Client: A tryptophan on one of the strands stands out in this site on my target, a phage head closure protein from Fusobacterium.

The target sequence, possibly a single domain, is: MNLISKMNNRIEIWRNARVDTDLGVTIEPKLLKKVWADVIPQQSGNVTNEAGNTISNTTKFRIKIRKTDIKADDFLLIAGLRYDIEYIIPDFNKNAYLDIAAVLKGE

My starting nanobody is: DVQLVESGGGVVQPGGSLRLSCVASGYSVSFLAVGWYRQAPGKEREKVAHIAVTGITLYADSAKGRFTISRDESKNTVYLQMNSLRPEDTAAYYCRARDFITGTAYWGQGTLVTVSS

Consultant: We number each chain sequentially, without an antibody scheme, which makes that tryptophan the target's Trp14. Every structure and binding change we discuss is a computational prediction rather than an observation. Each trial is compared with the parent sequence, the best design so far.

Client: What does the binder's Leu58Phe do? This CDR2 leucine rests against Leu23 and Gly24 in a target loop.

Consultant: It is predicted to be damaging. The variant has no reliable placement on the target, so its contacts are unknown. A rigid ring may fit this loop less well than leucine does.

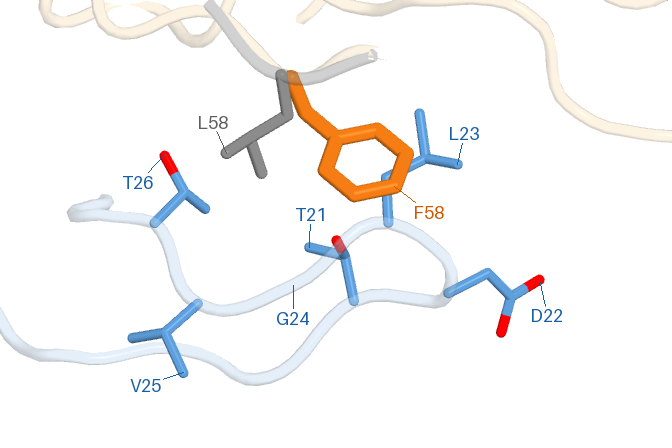
Leu58Phe overlaid on the parent's pose near target Leu23 and Gly24, with the old side chain gray, the new one orange and target residues blue. These views use one predicted model apiece and draw its polar contacts as dashes; the discussion ignores those that don't recur across predictions.

Client: And Val53Phe, also in CDR2? The valine touches target Pro29.

Consultant: The prediction is damaging, and the binding mode becomes uncertain. Phenylalanine keeps the hydrophobic character but may be too large for the space beside the proline.

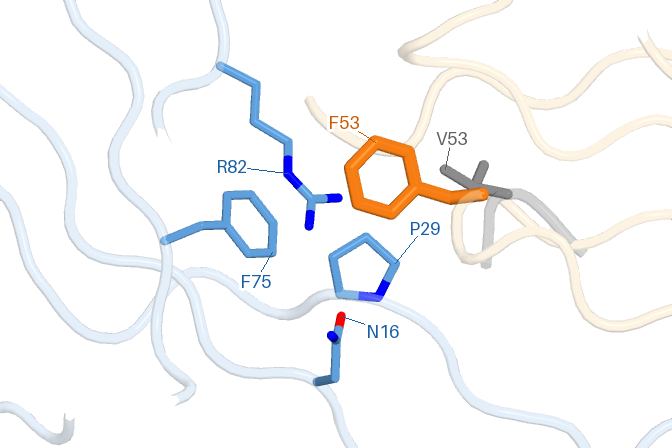
Val53Phe near target Pro29 and Phe75.

Client: In CDR3, Ile101 contacts target Leu77. What about Ile101Ala?

Consultant: That is predicted to be damaging, with no dependable docking. Alanine's methyl group is probably too short to cover the leucine.

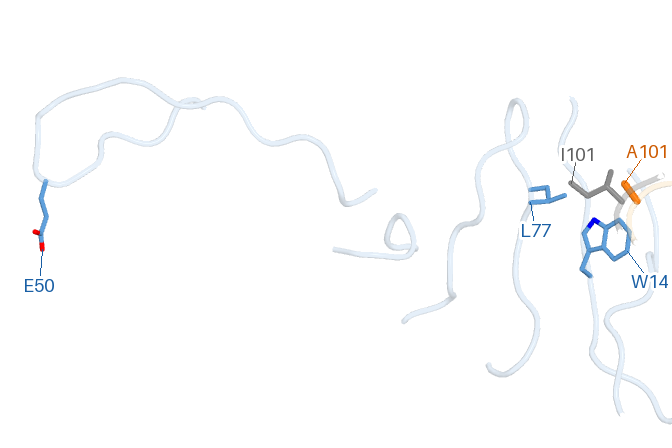
Ile101Ala near target Trp14 and Leu77.

Client: Its neighbor Phe100 lies against target Trp14, Pro29 and Phe75. How does Phe100Gln fare?

Consultant: It comes out as damaging, and the model cannot settle on a complex. Those target rings form a nonpolar patch, which a polar amide probably complements poorly.

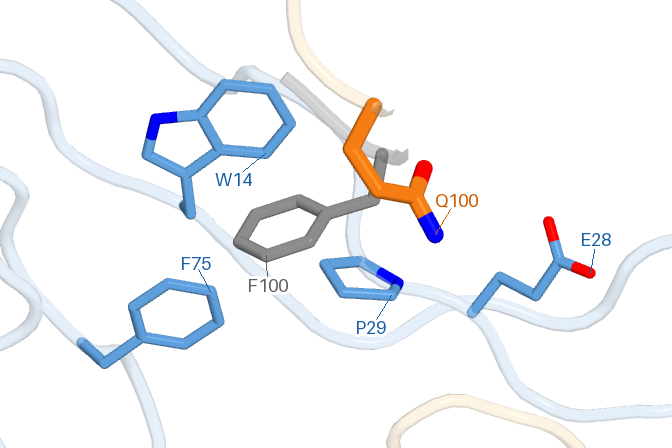
Phe100Gln overlaid on the parent's pose near target Trp14, Pro29 and Phe75.

Client: What of Ala52Val in CDR2? The alanine only grazes target Thr26, Ile27 and Glu28.

Consultant: The substitution is predicted to be damaging and leaves the placement in doubt. Light contact need not mean spare room, and a branched side chain may hold CDR2 away from this strand.

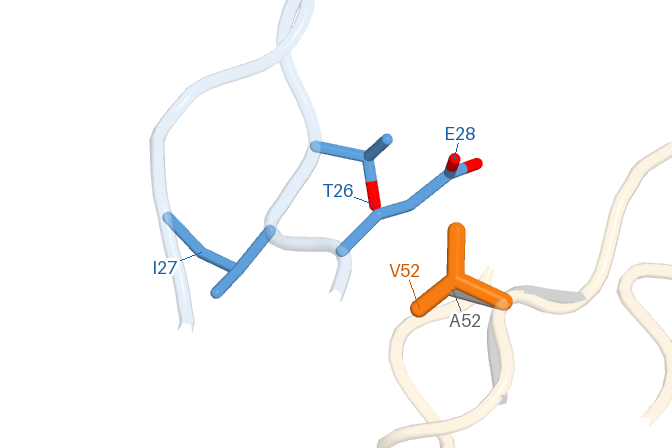
Ala52Val overlaid on the parent's pose near target Thr26, Ile27 and Glu28.

Client: Take Thr54Asp+Ile56Leu. Both original CDR2 residues touch target Ile27, and Thr54 hydrogen-bonds to its backbone.

Consultant: Together they are predicted to be damaging, with no trustworthy arrangement of the complex. Aspartate might lose that bond and put charge beside a nonpolar residue, or leucine's different branching might spoil the fit. The trial cannot separate the two.

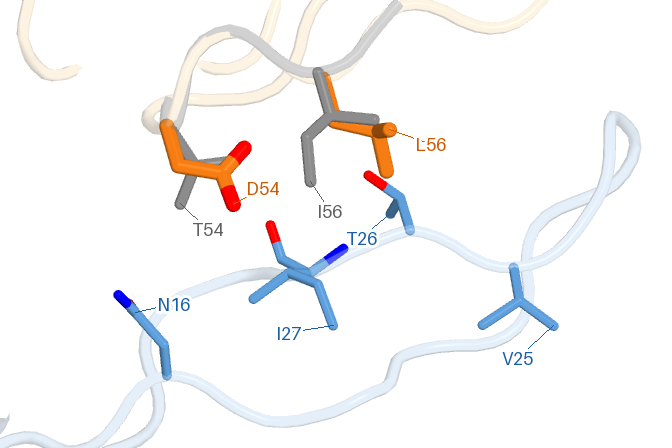
Thr54Asp+Ile56Leu overlaid on the parent's pose near target Thr26 and Ile27.

Client: What happens with Ala52Trp, at the alanine that brushes target Thr26 through Glu28?

Consultant: The model rates it damaging and finds no convincing way to dock it. Valine and tryptophan differ greatly in shape, but both exceed alanine in size, which suggests limited space.

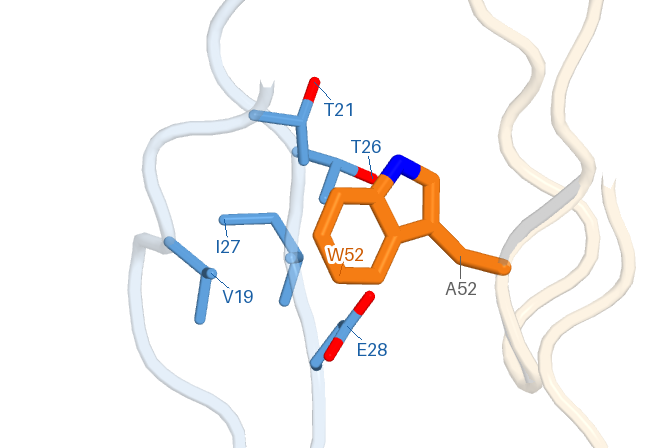
Ala52Trp overlaid on the parent's pose near target Thr26, Ile27 and Glu28.

Client: How about Thr104Val in CDR3? The threonine makes no persistent contact with the target.

Consultant: It is predicted to be advantageous and joins the parent sequence. Valine makes no lasting contact either, so the interface does not explain the gain. Swapping a hydroxyl for a methyl might influence the loop's shape.

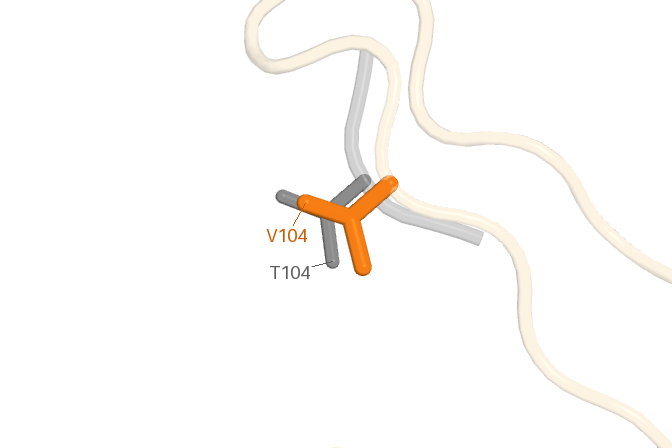
Thr104Val, with no target residue close enough to draw.

Client: In CDR1, Ser28 touches target Glu50, and their backbones share a hydrogen bond. What does Ser28Asn do?

Consultant: It is predicted to be tolerated, with essentially no change, so the parent keeps serine. Asparagine only skims Glu50 and the bond no longer appears, suggesting that this contact is not decisive alone.

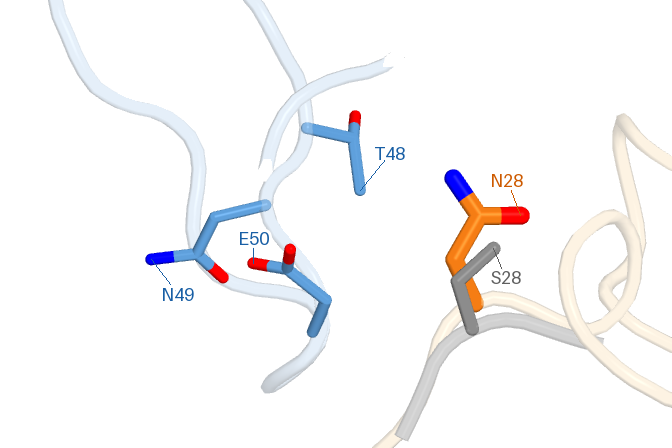
Ser28Asn near target Asn49 and Glu50.

Client: And Ser28Thr, replacing that same serine bonded to Glu50?

Consultant: This one is advantageous in the prediction and is carried forward. Threonine also just skims Glu50 here, so contacts do not account for its edge over asparagine. Its branching might steady the CDR1 backbone.

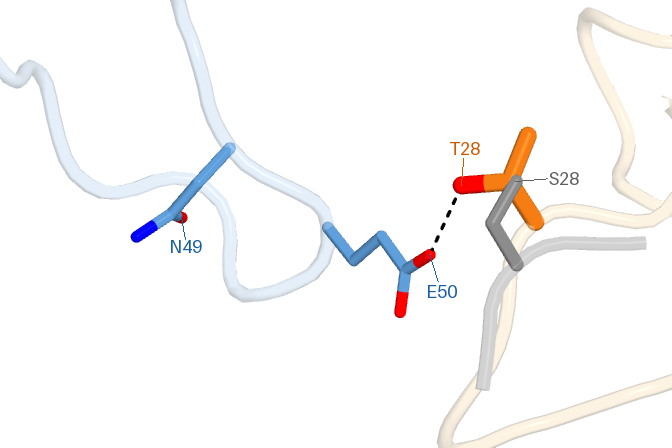
Ser28Thr near target Asn49 and Glu50.

Client: What about Arg98Lys in CDR3, where the arginine has no stable hold on the target?

Consultant: The model finds it tolerated, neither better nor worse, and arginine stays. Lysine keeps the positive charge and likewise lacks a steady target partner, which may be why little changes.

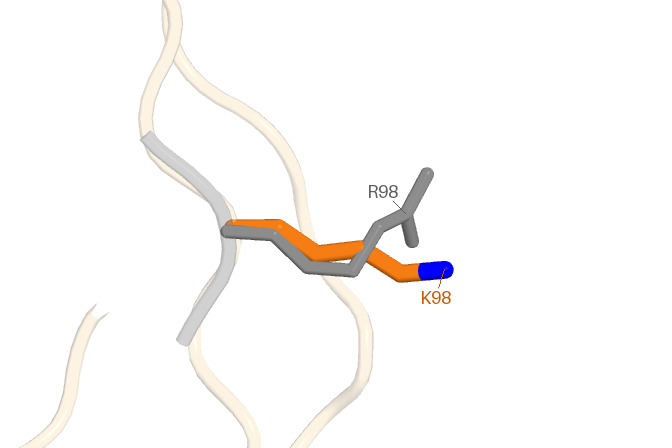
Arg98Lys, with no target residue close enough to draw.

Client: Consider Tyr27Val+Asp99Leu. The binder's Tyr27 in CDR1 lightly touches target Glu50, while Asp99 in CDR3 has no regular target contact.

Consultant: The pair is predicted to be advantageous, and both enter the parent sequence. Val27 forms a hydrogen bond between its backbone and that of target Ala51, while Leu99 remains without a steady contact. A smaller residue may let CDR1 approach the target loop, or removing a charge may help CDR3. Neither substitution can take the credit alone.

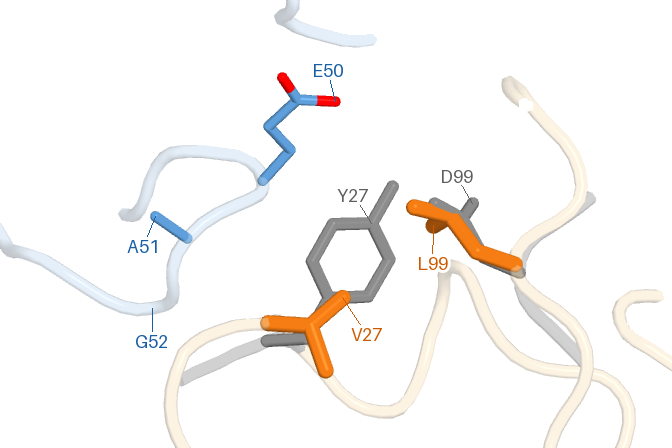
Tyr27Val+Asp99Leu with target Glu50, Ala51 and Gly52.

Client: How does Leu32Phe fare? This CDR1 leucine does not consistently reach the target.

Consultant: It is predicted to be damaging. Phenylalanine has no consistent target contact either, so any explanation is tentative, but the ring might disturb the nanobody's own packing.

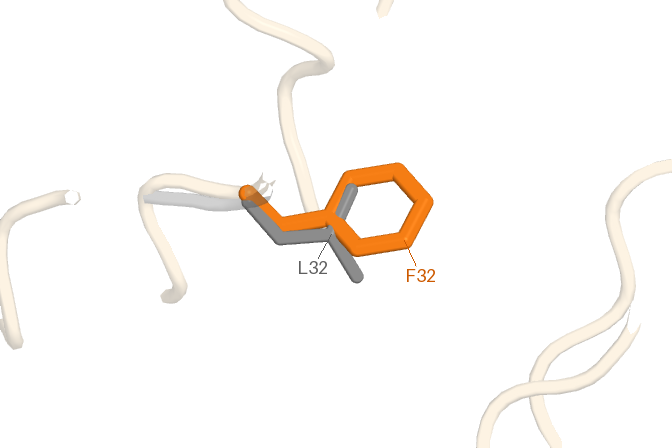
Leu32Phe, with no target residue close enough to draw.

Client: What does Leu58Phe do in the present parent, where the leucine still meets target Leu23 and Gly24?

Consultant: Here the prediction is severely damaging, again without a credible binding mode. The substitutions gained elsewhere do not seem to make this spot any more welcoming to a ring.

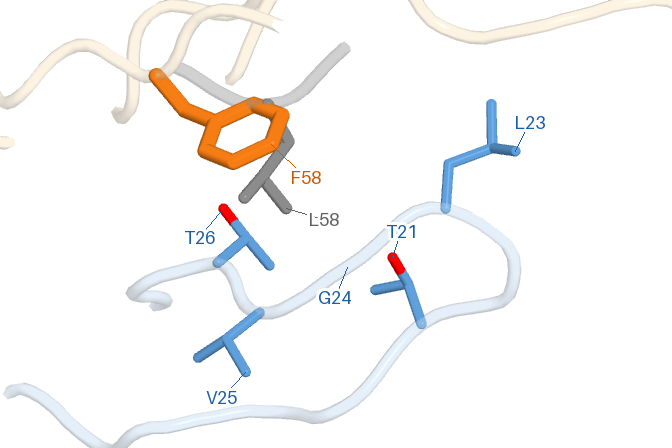
Leu58Phe near target Thr21, Leu23 and Gly24.

Client: And Phe100Asn, replacing the ring that contacts target Trp14, Pro29 and Phe75?

Consultant: It is predicted to be severely damaging, and the complex is poorly defined. Like glutamine, asparagine is polar and smaller than phenylalanine, so both results suggest this patch needs a broad nonpolar partner.

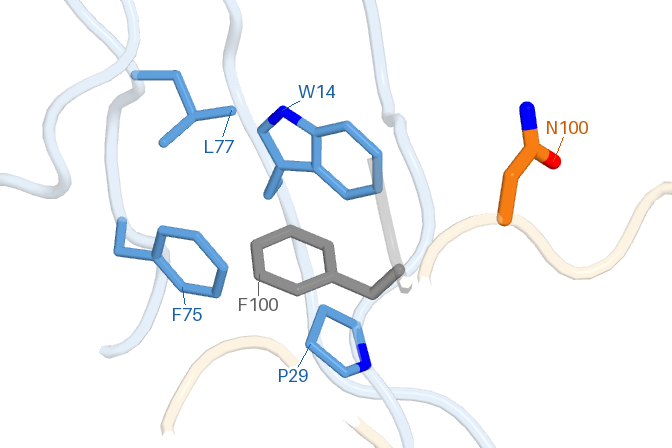
Phe100Asn overlaid on the parent's pose near target Trp14, Pro29 and Phe75.

Client: What about Gly26Leu in CDR1? The glycine makes glancing contact with target Glu50 and Ala51.

Consultant: The model rates it severely damaging. Leucine has no steady target contact, and the binder's Phe31 loses its contact with target Leu77. Glycine may permit a backbone shape that positions the rest of CDR1.

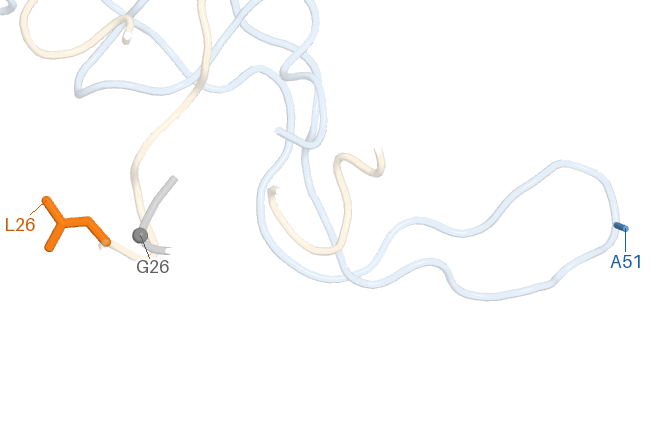
Gly26Leu near target Ala51.

Client: Which design is best overall?

Consultant: The one carrying Tyr27Val+Ser28Thr+Asp99Leu+Thr104Val. It is predicted to bind far better than the start, with moderate confidence in the modelled interface.

Its sequence is: DVQLVESGGGVVQPGGSLRLSCVASGVTVSFLAVGWYRQAPGKEREKVAHIAVTGITLYADSAKGRFTISRDESKNTVYLQMNSLRPEDTAAYYCRARLFITGVAYWGQGTLVTVSS

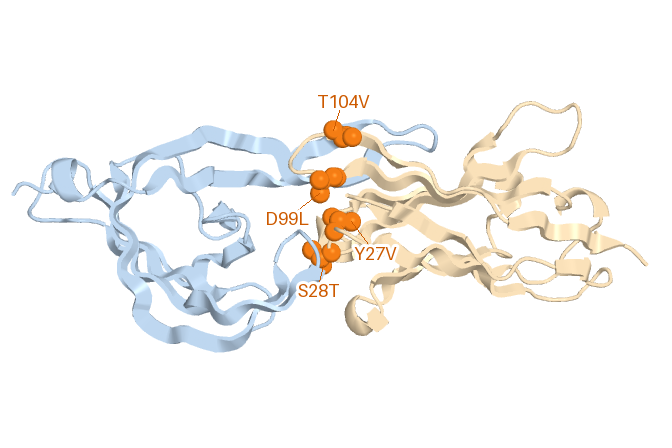
The final complex, with the target pale blue, the binder pale orange and side chains that differ from the start as orange spheres.

Client: So what does this target want from a binder?

Consultant: The predictions favor well-fitted nonpolar side chains. In CDR3, that means an aromatic Phe100 against target Trp14, Pro29 and Phe75, and a substantial aliphatic Ile101 against Leu77. In CDR2, they favor small Ala52 beside target Thr26 and Glu28, compact Val53 at Pro29, and Leu58 at Leu23 and Gly24. Thr54 and Ile56, tested only together, are best kept against target Ile27.

In the final model, CDR1 holds the target loop through backbone hydrogen bonds, Val27 to Ala51 and Thr28 to Glu50, the latter unseen when threonine first enters. The binder's Phe31 contacts target Glu50, Leu77 and Arg82, and framework Tyr37 hydrogen-bonds to target Asp22, though neither is varied.

The predictions argue against extra bulk at binder positions 26, 32, 52, 53 and 58, polar amides at 100, and trimming 101 to alanine. The predicted gains come instead from changes at the edge of the interface or just outside it.